The target is a bacterial HTH arsR-type domain-containing protein.

Target sequence: MNSIFKALADPTRRKVLELLRERPMTAGELADRFPVSRPTMSAHFAVLKEADLIDSLKIGTTITYQLKLTVLEDALLGFARLFSPTAEEPATPRTDPTPPQEGTTK

Starting minibinder: SEAMDRATAATYKTIAEIAISGFEKENLSPKLQKKLDEIKAAFDEAEAKRDENAPQHMLDLANVFYDAVALYLEMKEKRAQ

Structure prediction before any mutation:
């Protein structure tokens, strides 16, 4: 989950996902939309692929990417659960397990 | 379709509202509070334009969500120090 969140935190990668929401696009098409080097864009695609947010298909010398929408939707639900009462464990109690029976001892 | 875009936007809206409410319960540093204020402003702006363009409205709320994720990660990193 944190790897997906870190993949979503970069403005360039967010824009890549936005473009792919419209349709699949080639690596060249995506890279042409950004004022960064081709190696930098390739690194972004690799991060997105490692997070399983995109798939690739190679036909000849062309790589086409597509968005894995179900993975993105699962990340949304996972993020929302961090704020639920059952997931809202106070950040400080991990170092203080001594409260009687209500903290992390249960 | 426009109906699907609005349904997706409604999901992003709900997640953003949950996250903003959660952040407001925290004792954020002035730097992080400024980021939260910016997220809230972006959320309000996206909602003010909701009828103009359903695909763009959905994308604007998606970006609010992404900013909320970034704030969460930064908040966790600061607490780990």
């Amino acid at each position: 989950m944190n790897s997906i969140f870190k993949a979503l935190a970069d403005p360039t990668r967010r824009k890549v996902l936005e473009l792919l929401r419209e349709r699949p696009m080639t690596a060249g098409e995506l890279a042409d939309r950004f004022p960064v080097s081709r190696p930098t864009m390739s690194a972004h695609f690799a991060v997105l692929k490692e997070a399983d947010l995109i798939d690739s298909l190679k036909i000849g010398t062309t790589i086409t990417y597509q968005l894995k929408l179900t993975v993105l939707e699962d990340a949304l639900l996972g993020f929302a659960r961090l704020f639920s009462p059952t997931a809202e464990e106070p950040a400080t109690p991990r170092t203080d397990p001594t409260p009687p029976q209500e903290g992390t001892t249960k | 379709s426009e109906a699907m875009d609005r349904a997706t936007a409604a999901t992003y809206k709900t997640i953003a509202e949950i996250a903003i409410s959660g952040f407001e319960k925290e004792n954020l540093s002035p730097k992080l509070q400024k980021k939260l204020d910016e997220i809230k402003a972006a959320f309000d702006e996206a909602e003010a334009k909701r009828d103009e363009n359903a695909p763009q409205h959905m994308l604007d709320l998606a970006n609010v969500f992404y900013d909320a994720v970034a704030l969460y990660l930064e908040m966790k990193e600061k607490r780990a120090q």

Everything we say here about structures and binding comes from computational prediction rather than measurement.

We begin with two binder mutations, D to W at position 67 and A to M at position 68, which are likely a large setback. D67 forms a salt bridge with target R14, and A68 sits against target F79. The variant has no reliable placement, so lost charge pairing and crowding are only suspects. The start remains our working design.

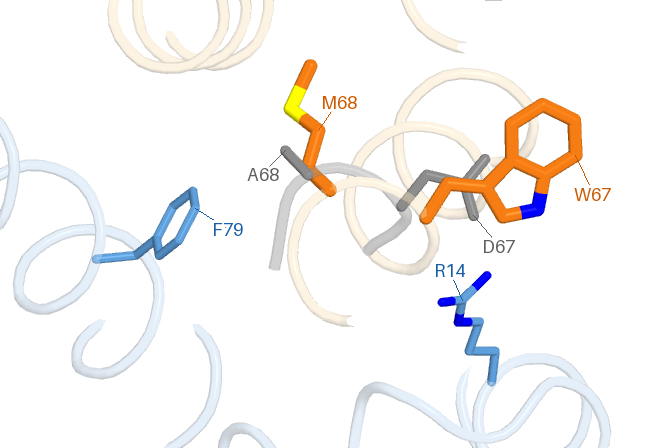
Mutations to W67 and M68, overlaid on the earlier pose near target R14 and F79, with old side chains gray, new ones orange and target residues blue. Dashes in these pictures mark polar contacts in a single prediction; the discussion ignores those that don't recur across predictions.

For Y to F at position 66 with D to L at position 67, the predicted verdict is sharply reduced binding. Y66 lies against target L8 and R14, with a backbone hydrogen bond to the latter. Removing its hydroxyl and the neighboring charge may leave R14 without polar partners, though the new pose is too uncertain to tell.

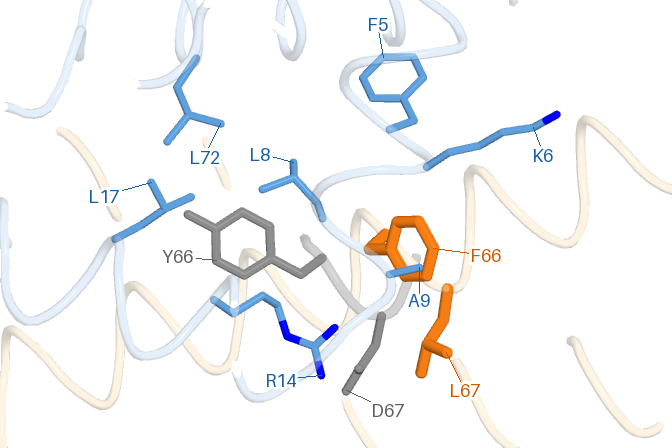
Mutations to F66 and L67, near target L8, A9 and R14.

G to L at position 22 with F to L at position 65 yields a binder expected to grip far less firmly than the working design. G22 only grazes target F83, while F65 covers target L76 and F79. No dependable complex emerges, and either the added bulk or the missing ring could be responsible.

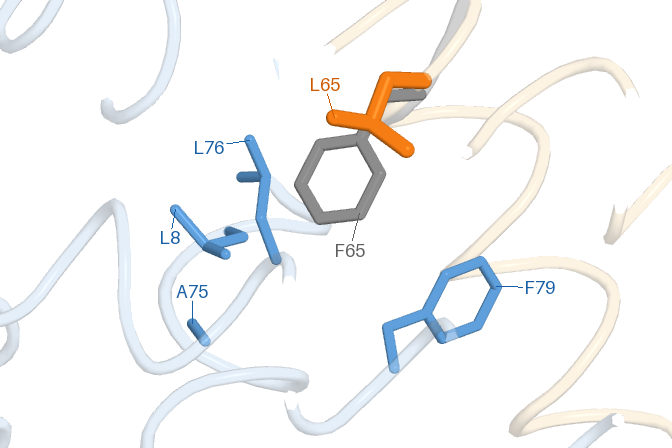
The mutation to L65, overlaid on the earlier pose beside target L76 and F79.

The variant with M to P at position 58 and V to M at position 69 looks like a worse binder in the prediction. M58 brushes target R21, and V69 meets target F5 and F79. Their replacements cannot be placed with confidence. Proline tends to disrupt helices, but this round cannot separate the mutations.

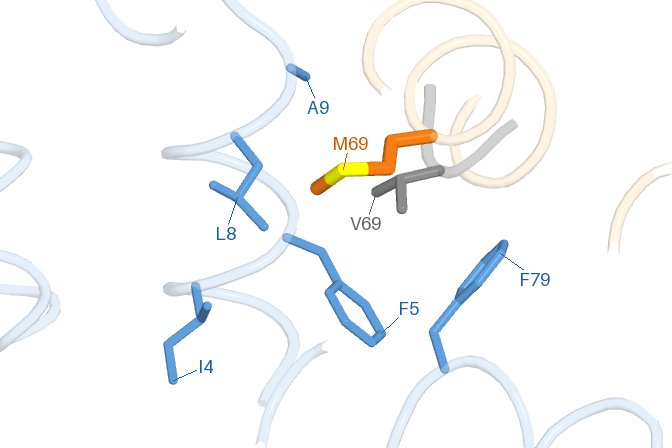
The mutation to M69, overlaid on the earlier pose near target F5, L8 and F79.

Y to L at position 12 on the binder: predicted binding far down. From the first helix, Y12 hydrogen-bonds to target R21 and leans on target L76. Leucine is shorter and cannot make that bond, which may be why no convincing pose appears.

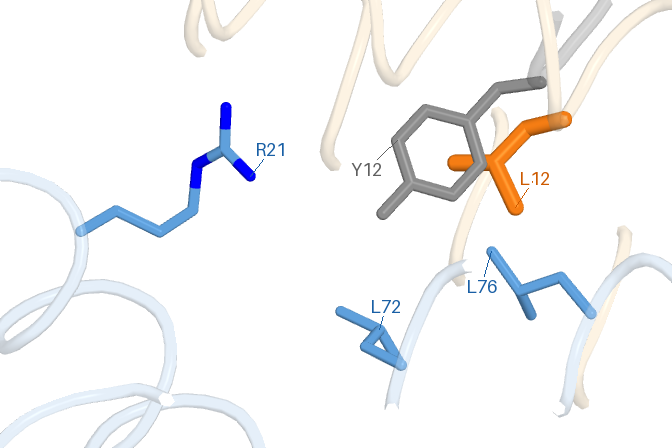
The mutation to L12, with target R21, L72 and L76.

I to W at position 18 with Y to L at position 66 is likely a major setback. I18 rests on target F83, and Y66 spans target L8 and R14. The variant's placement is uncertain; tryptophan may crowd one site, or leucine underfill the other.

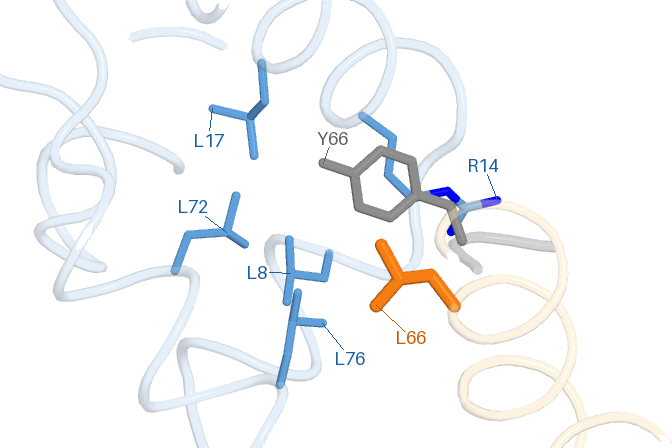
The mutation to L66, near target L8, R14 and L72.

The computed verdict on A to V at position 19 with Y to W at position 72 is reduced binding. Position 19 keeps target F79 and F83 and adds A80; position 72 keeps target F79, L82 and F83 and adds F5. These contacts do not explain the decline: touching more need not mean fitting better.

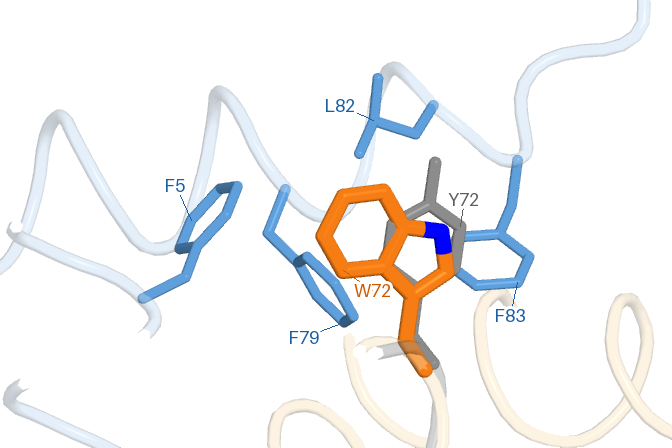
The mutation to W72, among target F5, F79, L82 and F83.

A to L at position 62 yields a binder predicted to hold the target more firmly. The alanine, on the third helix, makes no consistent contact, whereas leucine reaches target R21, L72 and L76. It probably fills a largely hydrophobic gap that a methyl group cannot. L62 enters the working design.

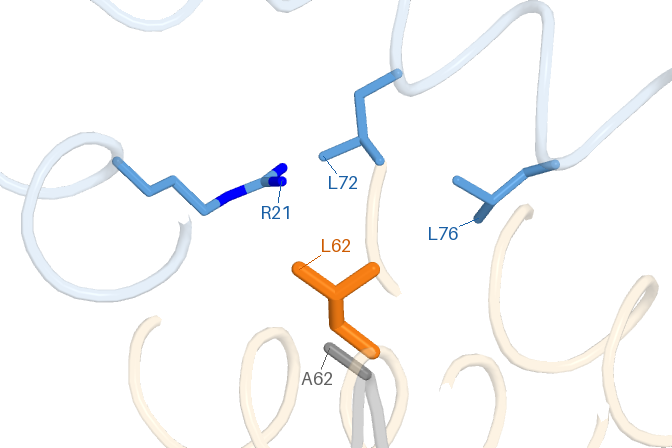
The mutation to L62, with target R21, L72 and L76.

With F to S at position 23, the modelled variant looks much worse than this new working design. F23 meets target F83, and with serine there is no trustworthy pose. A small polar group presumably cannot replace the contact between two rings.

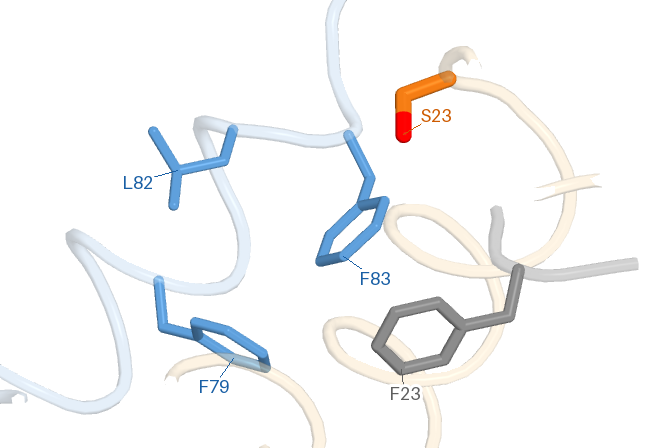
The mutation to S23, overlaid on the earlier pose near target F79, L82 and F83.

A to V at position 70 and K to Q at position 76: predicted binding up. A70 merely skims target R14, while valine settles against target A9. K76 grazes target M1, and glutamine has no steady partner. Elsewhere, binder L62 loses target L72, and binder Y66 loses its backbone hydrogen bond to target R14. The new nonpolar contact may outweigh these losses, but neither mutation is tested alone. We carry both forward.

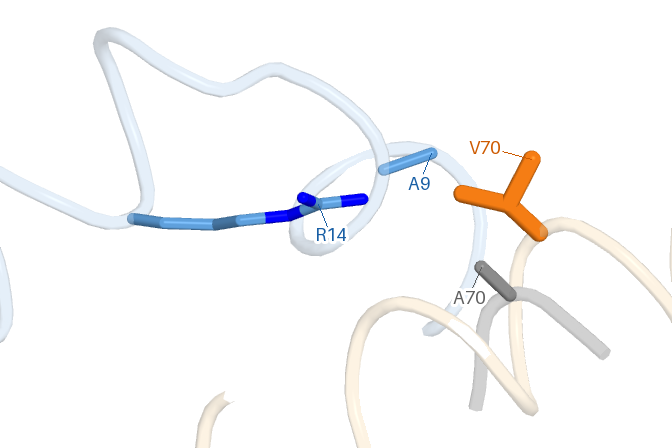
The mutation to V70, beside target A9 and R14.

G to R at position 22 with V to M at position 70 is likely a severe setback. G22 lies at the edge of target F83, and V70 against target A9. Both replacements are longer and may not fit, but we have no reliable pose to check.

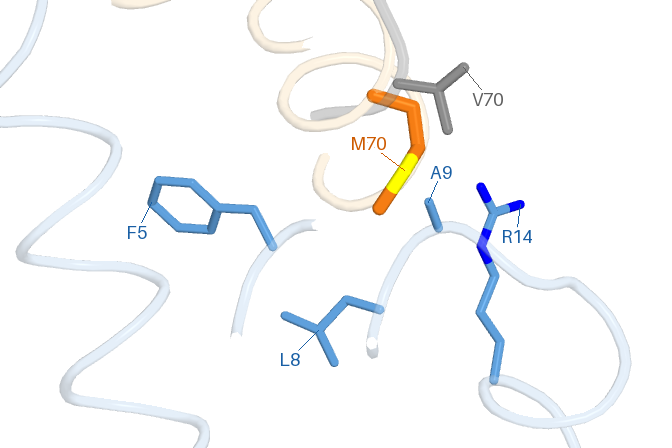
The mutation to M70, overlaid on the earlier pose near target A9 and R14.

For Y to P at position 12 with L to V at position 73, the verdict is greatly reduced predicted binding, with no settled pose. Y12 engages target R21 and L76, and L73 lies along target F5 and K6. Proline removes the hydrogen-bonding side chain and may distort the helix, while valine shortens the reach at 73.

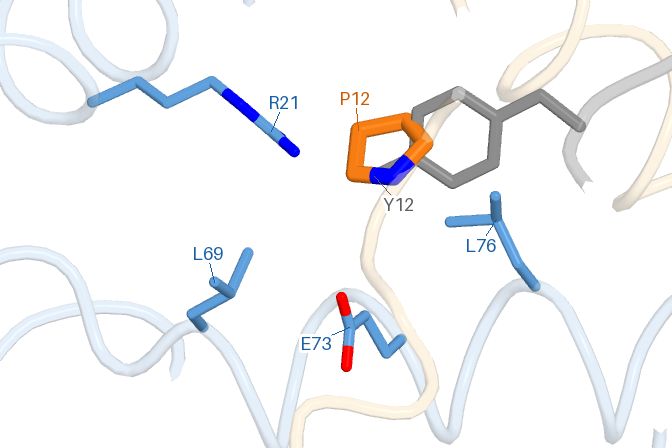
The mutation to P12, overlaid on the earlier pose near target R21 and L76.

F to I at position 65 with V to M at position 69 yields a binder expected to grip far more firmly. F65, by now touching target L8, L76 and F79, gives way to an isoleucine touching only F79. Methionine keeps valine's contacts with target F5 and F79 and takes over L8 and L76. Binder A19, Y66 and Y72 also gain target F79, L72 and F5, respectively.

Both mutations join the working design. The smaller residue at 65 may make room for a flexible methionine one helical turn away. M69 fared worse earlier alongside P58, so its value seems to depend on its company.

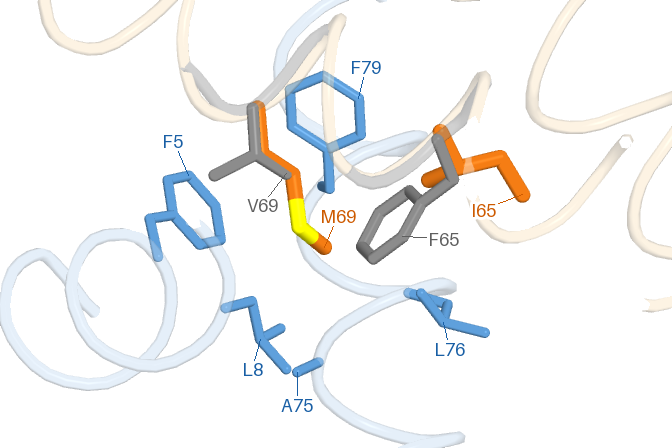
Mutations to I65 and M69 near target F5, L8, L76 and F79, with the old binder overlaid on the new pose.

The variant with L to R at position 59 looks neither better nor worse in the prediction. Leucine rests against target E18; arginine keeps that contact and adds a salt bridge. The cost of pulling water from the charges may cancel the gain. We keep L59.

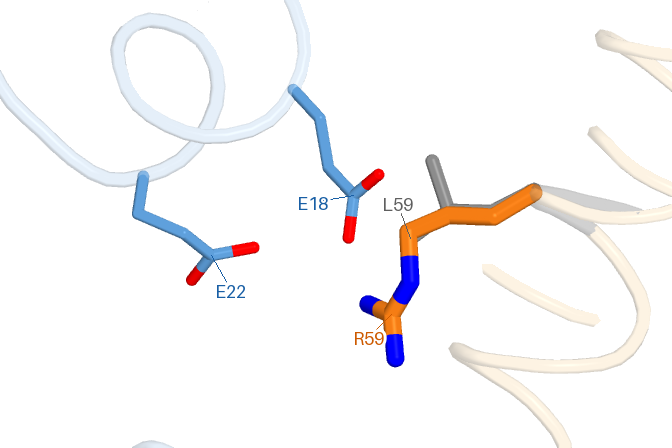
The mutation to R59 near target E18 and E22, with the old binder overlaid on the new pose.

I to H at position 65 and D to L at position 67: computed binding steeply down. I65 contacts target F79, and D67 pairs with target R14. The variant cannot be placed reliably, but histidine brings polarity to an oily patch and leucine removes a charge, so either could hurt.

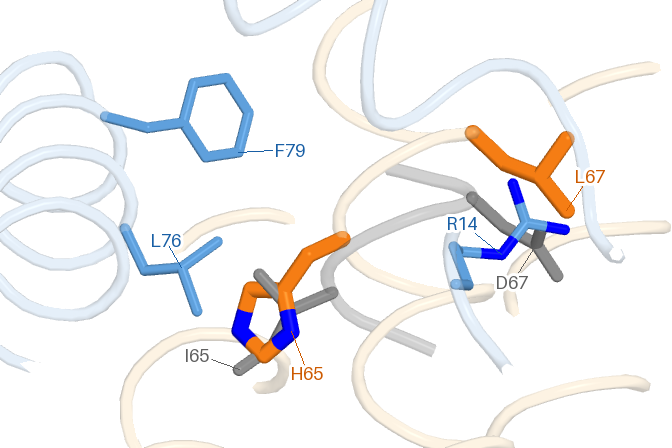
Mutations to H65 and L67, with target R14, L76 and F79.

L to F at position 62 with R to L at position 79 is likely a large step back. Phenylalanine keeps target L76 and adds L72, while binder position 79 has no steady contact either way. Binder I15 gains target L77, but Y66 loses target L72, L73 loses target N2, and D67 loses its salt bridge to target R14. The ring may be displacing its neighbors, although we cannot exclude the second mutation.

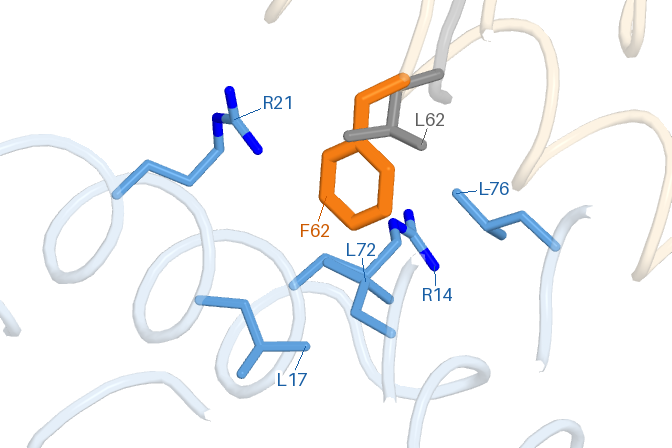
The mutation to F62, near target R14, L72 and L76.

The modelled verdict on A to Y at position 19 with Y to D at position 66 is much weaker binding. A19 nestles against target F79 and F83, and Y66 against target L8, R14 and L72. Without a credible pose, we can only suspect crowding at 19 or lost ring packing at 66.

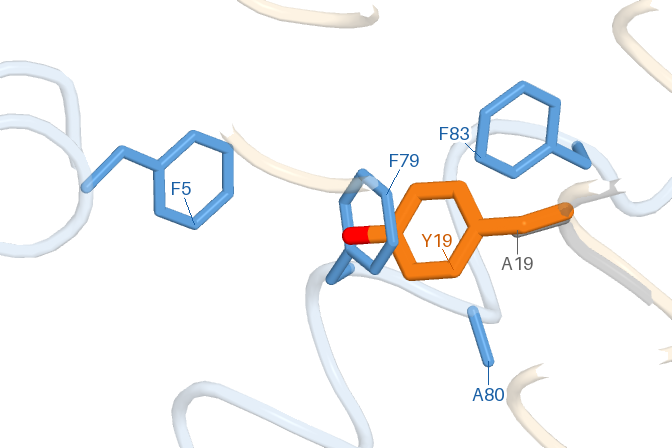
The mutation to Y19, overlaid on the earlier pose near target F79, A80 and F83.

N to E at position 63 yields a binder predicted to grip less firmly. Asparagine hardly reaches target R14; glutamate forms a salt bridge with it, and the pose shifts. Binder D5 now pairs with target R21, and binder I15 and P55 meet target L77 and E18, respectively. However, Y12 loses its hydrogen bond to target R21, and Y66 leaves target R14 and L72. The new charge pairs apparently do not repay what the tyrosines give up.

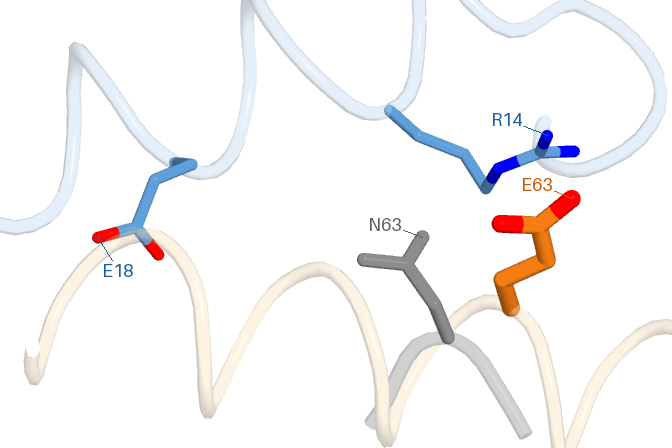
The mutation to E63, with target R14 and E18.

With M to F at position 69, the computed variant looks like a worse binder than the working design. Both side chains touch target F5, L8, L76 and F79, so the contacts offer no explanation. Perhaps a flexible chain fits this hollow better than a rigid ring.

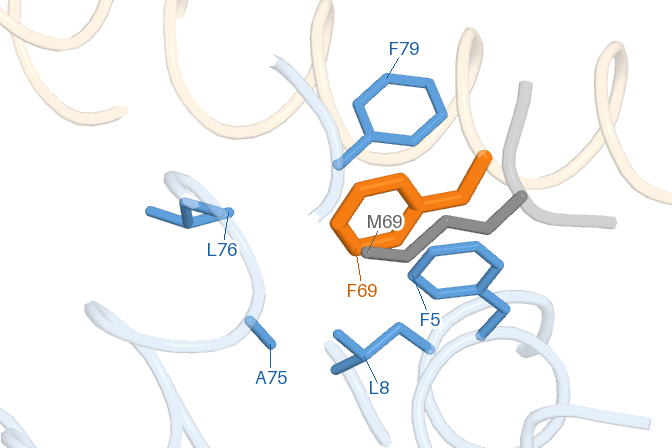
The mutation to F69, among target F5, L8, L76 and F79.

The best design overall therefore carries L62, I65, M69, V70 and Q76. It has a confidently modelled interface and is predicted to bind far better than the start.

Final sequence: SEAMDRATAATYKTIAEIAISGFEKENLSPKLQKKLDEIKAAFDEAEAKRDENAPQHMLDLLNVIYDAMVLYLEMQEKRAQ

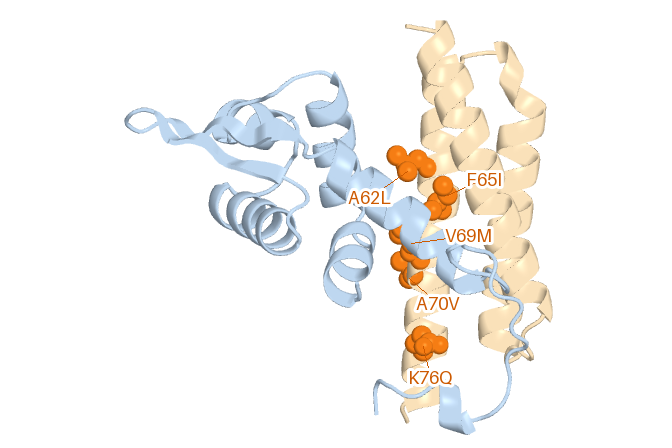
The whole final complex, with the target pale blue, the binder pale orange and side chains that differ from the start as orange spheres.

So what does this target want? The predictions favor a fitted hydrophobic surface over its F5, L8, L76, F79 and F83. On the binder's third helix, that means leucine at 62, isoleucine at 65 paired with methionine at 69, and tyrosine at 72, with valine at 70 and leucine at 73 alongside. The first helix contributes isoleucines at 15 and 18, a small residue at 19 and an aromatic ring at 23. The favored designs also partner the target's arginines, with binder Y12 at R21, and binder Y66 and D67 at R14.

The predictions argue against giving up the rings at 12 or 23, putting phenylalanine at 69, or adding a salt bridge that shifts the pose. More tentatively, because these mutations come in pairs, they discourage helix prolines, losing the charge at 67, and bulkier side chains at 19, 22, 62, 68 and 70.